# A nanobody against the Cdd1 protein

The starting design was a nanobody (VHH) that lay across helices and loops of the pathogenicity locus Cdd1 protein from Chromobacteriaceae, using its three CDR loops and part of its framework.

Target: MHPARCPPASAAVDLLQLPNVGPAMAADFHLLGYHSPQSLRQADPYMLYQALCQQTGVRHDPCVLDVFIAVAHYLQQDEALPWWHFTAQRKAALAARAVGSAWPLVQ

Starting design: EVQLVESGGGLVQPGGSLTLSCAASGSTISKYSMAWYRQAPGKKRELVAGININGNTNYMDSVKGRFTISRDNAKNSVYLQMNSLRAEDTAVYYCAALDVTDIWDTYWGQGTLVTVSS

Predicted structure:
Amino acid sequence: MHPARCPPASAAVDLLQLPNVGPAMAADFHLLGYHSPQSLRQADPYMLYQALCQQTGVRHDPCVLDVFIAVAHYLQQDEALPWWHFTAQRKAALAARAVGSAWPLVQ
Amino acid sequence: EVQLVESGGGLVQPGGSLTLSCAASGSTISKYSMAWYRQAPGKKRELVAGININGNTNYMDSVKGRFTISRDNAKNSVYLQMNSLRAEDTAVYYCAALDVTDIWDTYWGQGTLVTVSS
């Protein structure tokens, strides 16, 4: 769904209501065994991306990871943003070696 | 480089329980997100459960409420408690260490077999 049209995160009940998620991305969540927004509320987007690459045997475009981060941000912070807002956060997090660091939330 | 050795697999009846253990050496697991994958015969390896460096957990829907992943950084170990086991849980279970600085690098154990049958 386009981020501007997303409901409040507490009201999302269908994967297609998640920001940046169309039918193809929803199919990817189903492949991973996640069938609703509720299932994704605590999921780590980096682990989901690695699992998607492992289960499909394909090294997906990093923007897929940015979509996963945007979904996690929406479910935790109730803010629907385009995936490209998270590219800098993803690059910084992959460069970090900090033990115990939370995933940065970039607005 | 981290080395991973799984243990605790075996034969169990439906509805039964098992605890899998993953002992790490060569590096501390405190800097890795840790996961359990499984692979049934003729199927692709799938993510079952994960636990990141902050202790946040994720589960595939088919195991949620039945399986619990935990980590003990002091013992350099990861565990998977499996309850209410079903025939479809039969697989080789693999411990994985995920380097958060290189999402393309995953360290794998050799696997432990879990068989759920009557």

With each chain numbered sequentially, CDR1 met target Met47, CDR2 hydrogen-bonded to target Tyr34 and Asp44, and CDR3 covered a patch around target Tyr49, Gln50 and Leu94. Every structure and outcome here was computed, and none was measured.

## The CDR2 flank

The first mutant, N56R/Y59R, replaced binder Asn56, which had no stable partner, and Tyr59, which made a backbone hydrogen bond to target Tyr34. It ranked better and became the current lead. Both arginines only grazed the target, but binder Ile53 gained packing on target Ser101, and binder Trp104 on target Cys53. The interface may have settled differently, though neither swap could be credited alone.

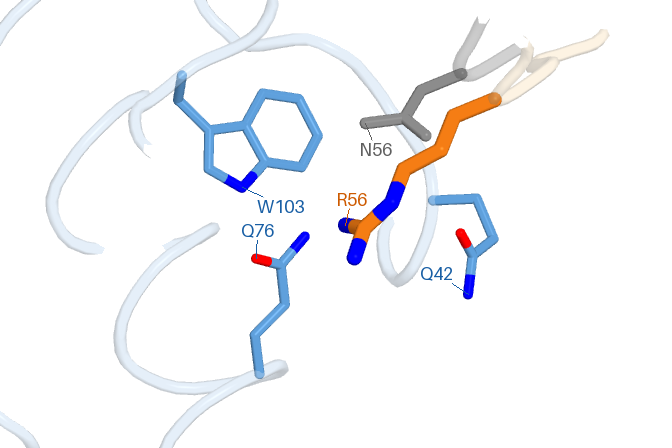
N56R near target Gln42, Gln76 and Trp103, with the old side chain gray, the new one orange and target residues blue. In every panel, a dashed line is a polar contact in that particular model; the discussion ignores those that don't recur across predictions.

## The CDRs around target Met47 and Tyr49

R59I/I103H changed binder Arg59, which brushed target Tyr34, and CDR3 Ile103, which rested against target Tyr49 and Leu94. The mutant ranked far worse. It had no reliable pose, so contacts could not identify the cause.

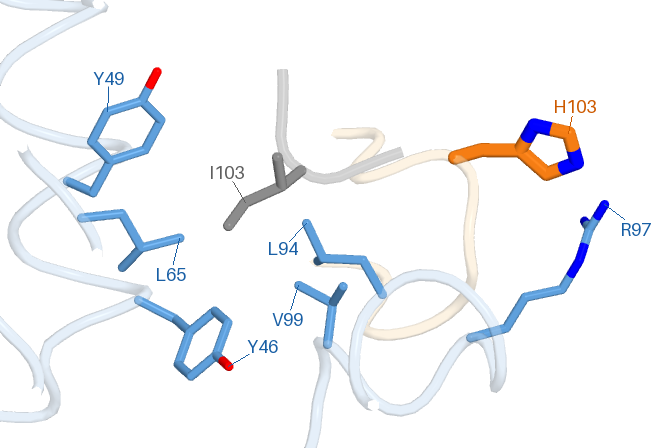
I103H laid onto the lead's pose, near target Tyr49 and Leu94.

S33L/W104R replaced CDR1 Ser33, lying against target Met47, and CDR3 Trp104, against target Tyr49, Cys53 and Arg59. This was a far poorer predicted binder. No dependable complex emerged; lost aromatic packing and crowding in CDR1 were both plausible causes.

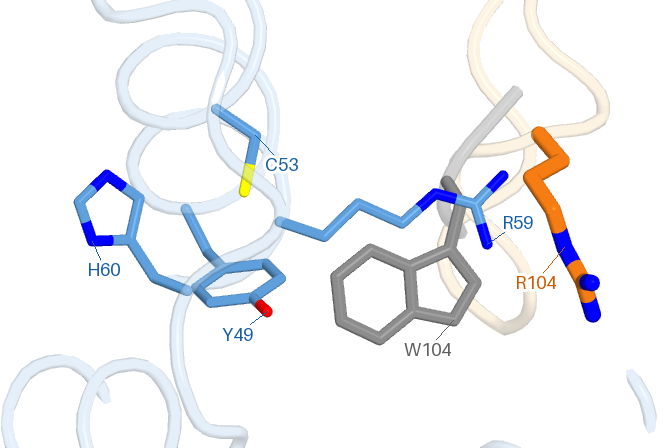
W104R laid onto the lead's pose, near target Tyr49, Cys53 and Arg59.

Y32R/S33E altered CDR1 Tyr32, which had no lasting contact, and Ser33, beside target Met47. It came out far behind in the prediction. Its placement was uncertain, though a carboxylate would probably suit the nonpolar methionine poorly.

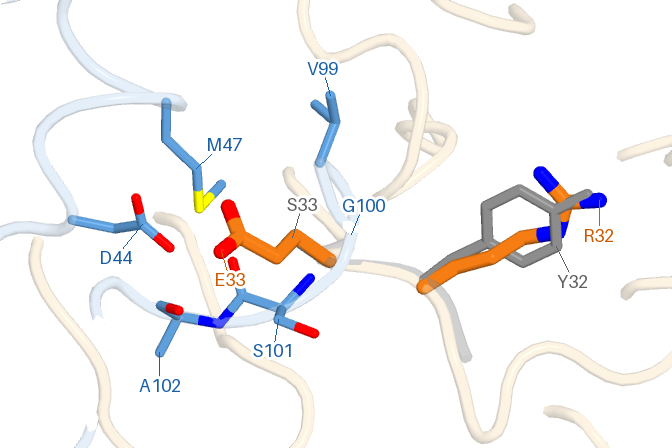
Y32R/S33E laid onto the lead's pose, near target Asp44 and Met47.

W104K alone exchanged the binder's indole ring, packed against target Tyr49, Cys53 and Arg59, for lysine. The modelled interaction became far weaker. No convincing pose remained, suggesting that a flexible, charged chain could not replace the broad ring.

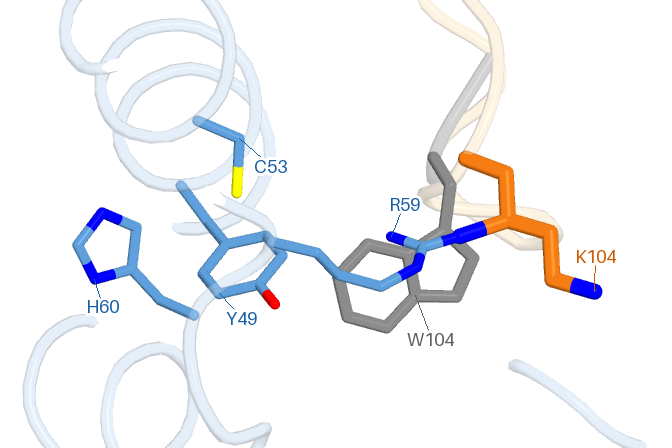
W104K beside target Tyr49, Cys53 and Arg59.

## Across CDR2 and CDR3

T57S removed a methyl group from CDR2 Thr57, which skimmed target Gln42. The mutant ranked worse. Serine kept that faint contact, and binder Asn58 gained packing on target Tyr34 and Gln42, leaving the decline unexplained.

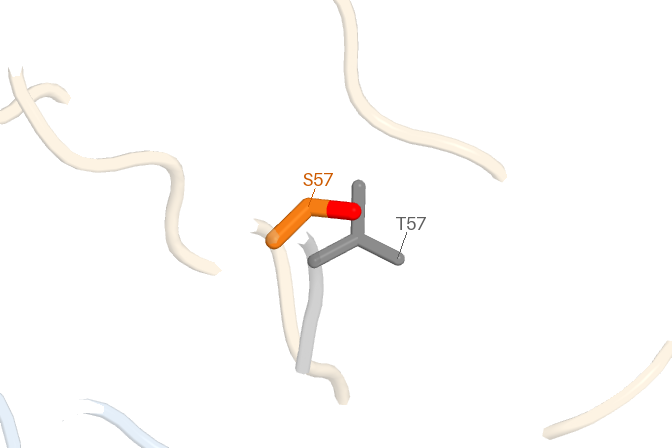
T57S, with no target residue close enough to draw.

N52R/V100P changed CDR2 Asn52, then only lightly touching target Asp44, and CDR3 Val100, at the fringe of target Arg97, Ala98 and Val99. It was far inferior by the score and could not be placed reliably. Arginine's bulk or proline's backbone restraint may have disturbed a loop.

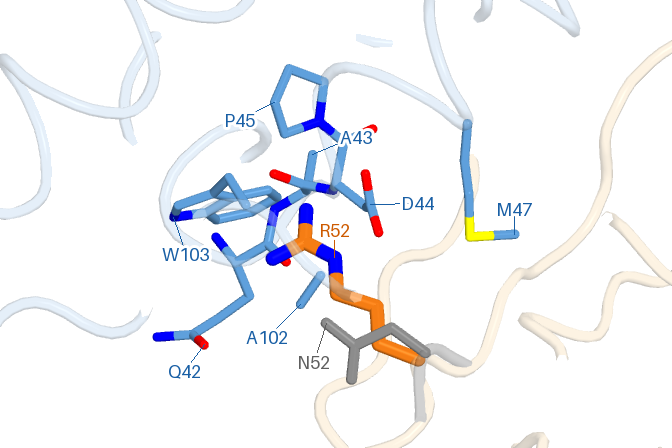
N52R laid onto the lead's pose, near target Asp44 and Met47.

W104E put an acid where the binder's tryptophan met target Tyr49, Cys53 and Arg59. It ranked far worse, with no trustworthy pose. Even a charge complementary to the target's arginine apparently could not substitute for ring packing.

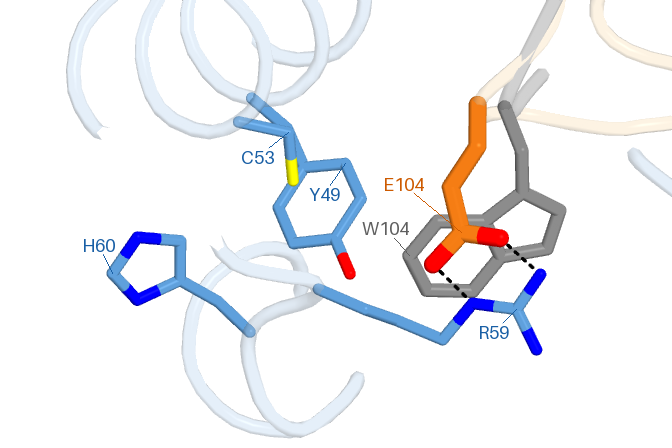
W104E beside target Tyr49, Cys53 and Arg59.

I103F/W104R replaced binder Ile103, against target Tyr49 and Leu94, and Trp104, against target Tyr49, Cys53 and Arg59. The mutant came out behind in the prediction. Binder Phe103 packed against target Tyr49, Gln50, Leu65 and Leu94, while binder Arg104 sat near the like charge of target Arg59. The new ring may have partly offset the lost one, since this decline was milder than the other losses of tryptophan.

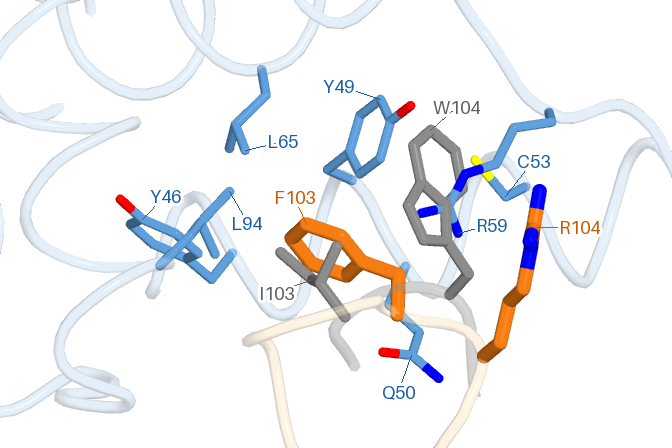
I103F/W104R among target Tyr49, Arg59, Leu65 and Leu94.

L98K changed CDR3 Leu98, which leaned on target Gln50. The modelled interaction grew far weaker. The pose was unresolved, perhaps because a partly buried site could not accommodate a charge.

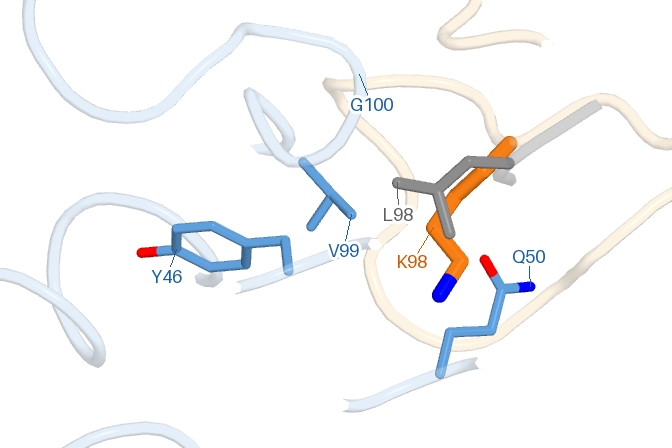
L98K laid onto the lead's pose, near target Tyr46 and Gln50.

## CDR1 and the adjoining loops

A35Y/N54I altered CDR1 Ala35 and CDR2 Asn54, in glancing contact with target Met47 and Ala102, respectively. It ranked far worse. No clear pose was found; tyrosine may have lacked room, but the swaps were not separated.

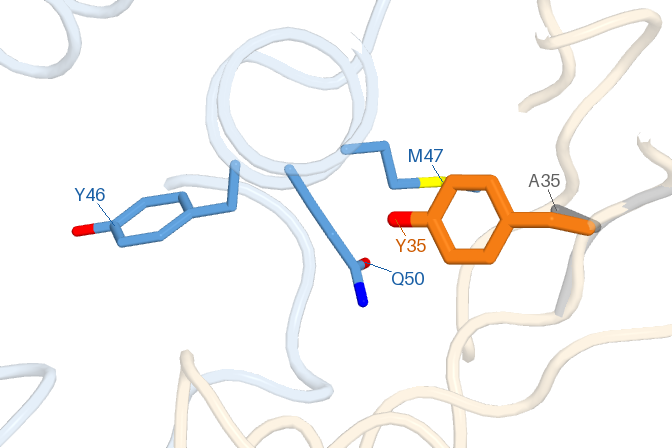
A35Y laid onto the lead's pose, near target Tyr46, Met47 and Gln50.

S33L/I103P replaced binder Ser33, on target Met47, and Ile103, on target Tyr49 and Leu94. It was a far poorer predicted binder. Leucine kept the methionine contact, while proline met target Tyr49, Gln50 and Cys53 and made a backbone hydrogen bond to target Gln54. These changed partners suggested a shifted CDR3, although either swap could have caused the decline.

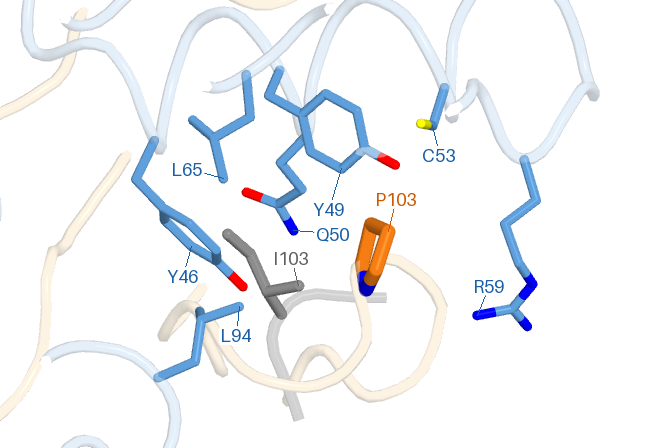
I103P near target Tyr49, Gln50, Cys53 and Leu94.

S33Y/D99M changed the binder serine beside target Met47 and CDR3 Asp99, which lacked a steady target partner. The mutant came out far behind in the prediction. Its position was indeterminate, possibly through crowding by tyrosine or an altered CDR3 shape.

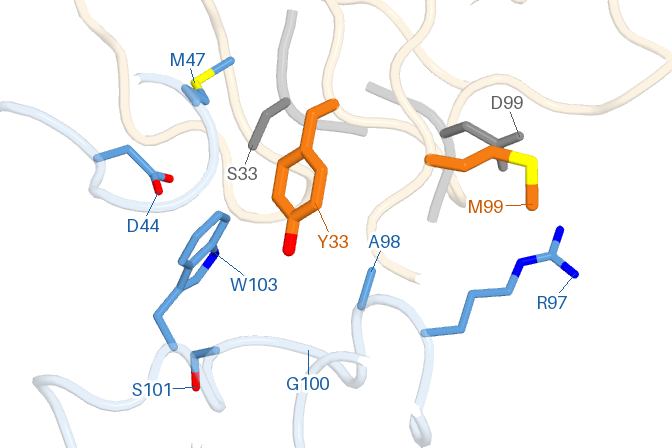
S33Y/D99M near target Asp44, Met47 and Arg97.

S33Y/T101A paired the same swap beside target Met47 with a shortening of CDR3 Thr101, which touched target Arg97. It was far inferior by the score and lacked a credible pose. Every mutant enlarging binder Ser33 had fared badly, suggesting limited space, though each carried a second swap.

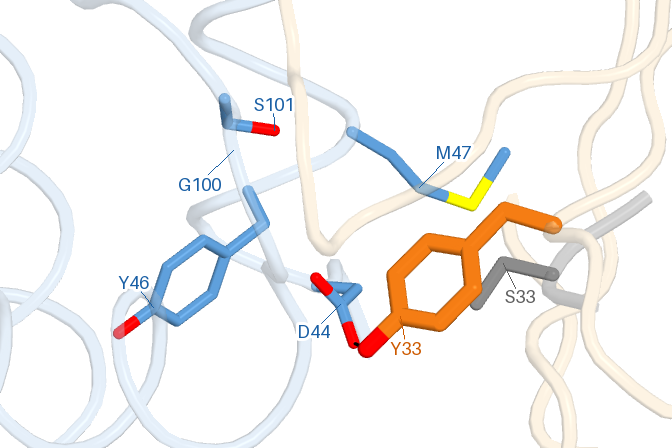
S33Y near target Asp44, Tyr46 and Met47.

K31G/R59Y replaced CDR1 Lys31, which grazed target Gly100, and returned binder Arg59, loosely touching target Tyr34, to tyrosine. It ranked better and became the current lead, retaining N56R. Binder Gly31 made no stable contact, while binder Tyr59 recovered the backbone hydrogen bond to target Tyr34. That bond or glycine's backbone freedom may have helped.

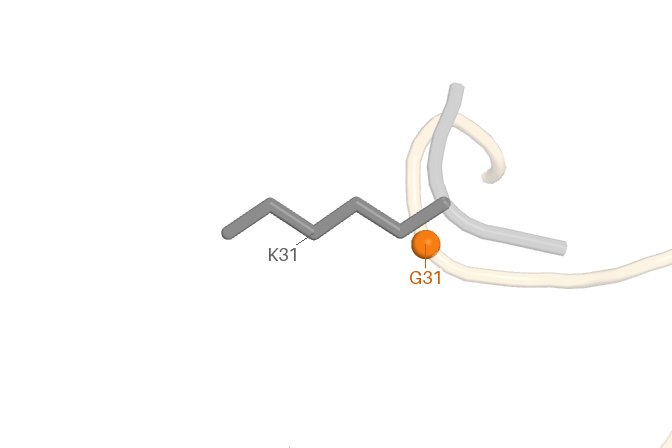
K31G, with no target residue close enough to draw.

## CDR3 against the target's helices

I103K replaced binder Ile103, which in the current lead lay against target Tyr49 and Leu94 and made a backbone hydrogen bond to target Gln50. The modelled interaction became far stronger, and the swap was kept. Lysine itself had no steady target contact. Instead, binder Val100 and Trp104 gained packing on target Tyr46, and the tryptophan left target Cys53 and acquired a backbone hydrogen bond to target Gln50. Lysine's preference for water may have let the loop rearrange, seating the indole where isoleucine had been.

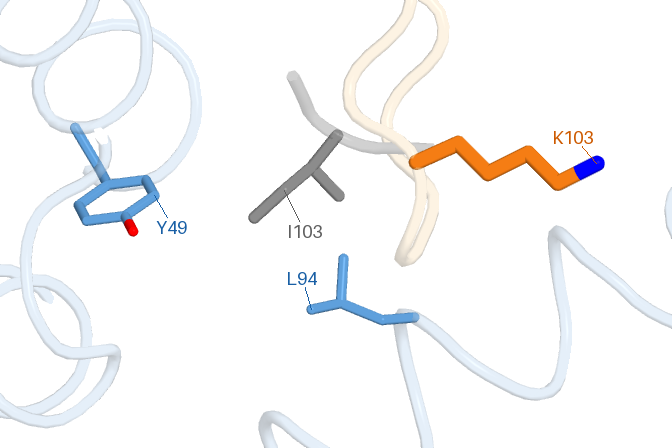
I103K near target Tyr49 and Leu94.

## The interface as a whole

The best design overall carried K31G/N56R/I103K and ranked far better than the start, with a confidently predicted interface.

Final design: EVQLVESGGGLVQPGGSLTLSCAASGSTISGYSMAWYRQAPGKKRELVAGININGRTNYMDSVKGRFTISRDNAKNSVYLQMNSLRAEDTAVYYCAALDVTDKWDTYWGQGTLVTVSS

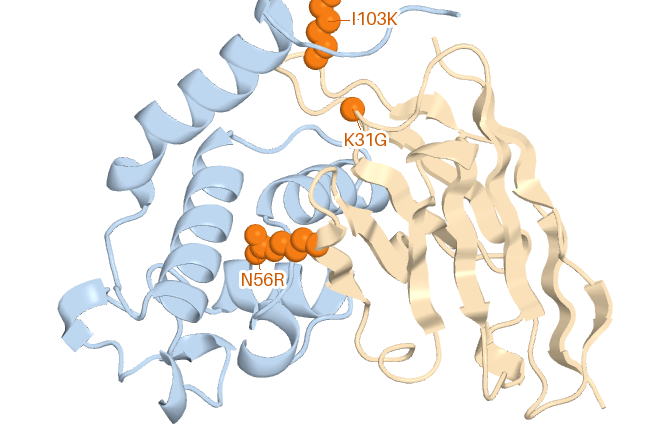
The final complex, with the target pale blue, the binder pale orange and side chains differing from the start as orange spheres.

Above all, the predictions favored a large aromatic side chain at binder position 104, where tryptophan finally lay against target Tyr46, Tyr49, Gln50, Arg59, Leu65 and Leu94. Beside it, they preferred lysine to isoleucine at position 103, apparently leaving that patch to the ring. Nonpolar binder Leu98 and Val100 extended the packing, and small Ser33 fitted against target Met47.

The favored design also had a polar flank: binder Asn52 hydrogen-bonded to target Asp44, binder Arg56 to the backbone of target Gln42, and binder Asn58 and Tyr59 to target Tyr34. Framework Asp61 bonded to target Gly33, His35 and Ser39, and framework Tyr37, Leu47 and Trp108 added packing, though none of these framework positions was varied.

The predictions disfavored either charge at binder position 104, lysine at 98 and serine at 57. On the weaker evidence of paired swaps, they also discouraged bulk at binder positions 33, 35 and 52, histidine at 103, and proline at 100 or 103.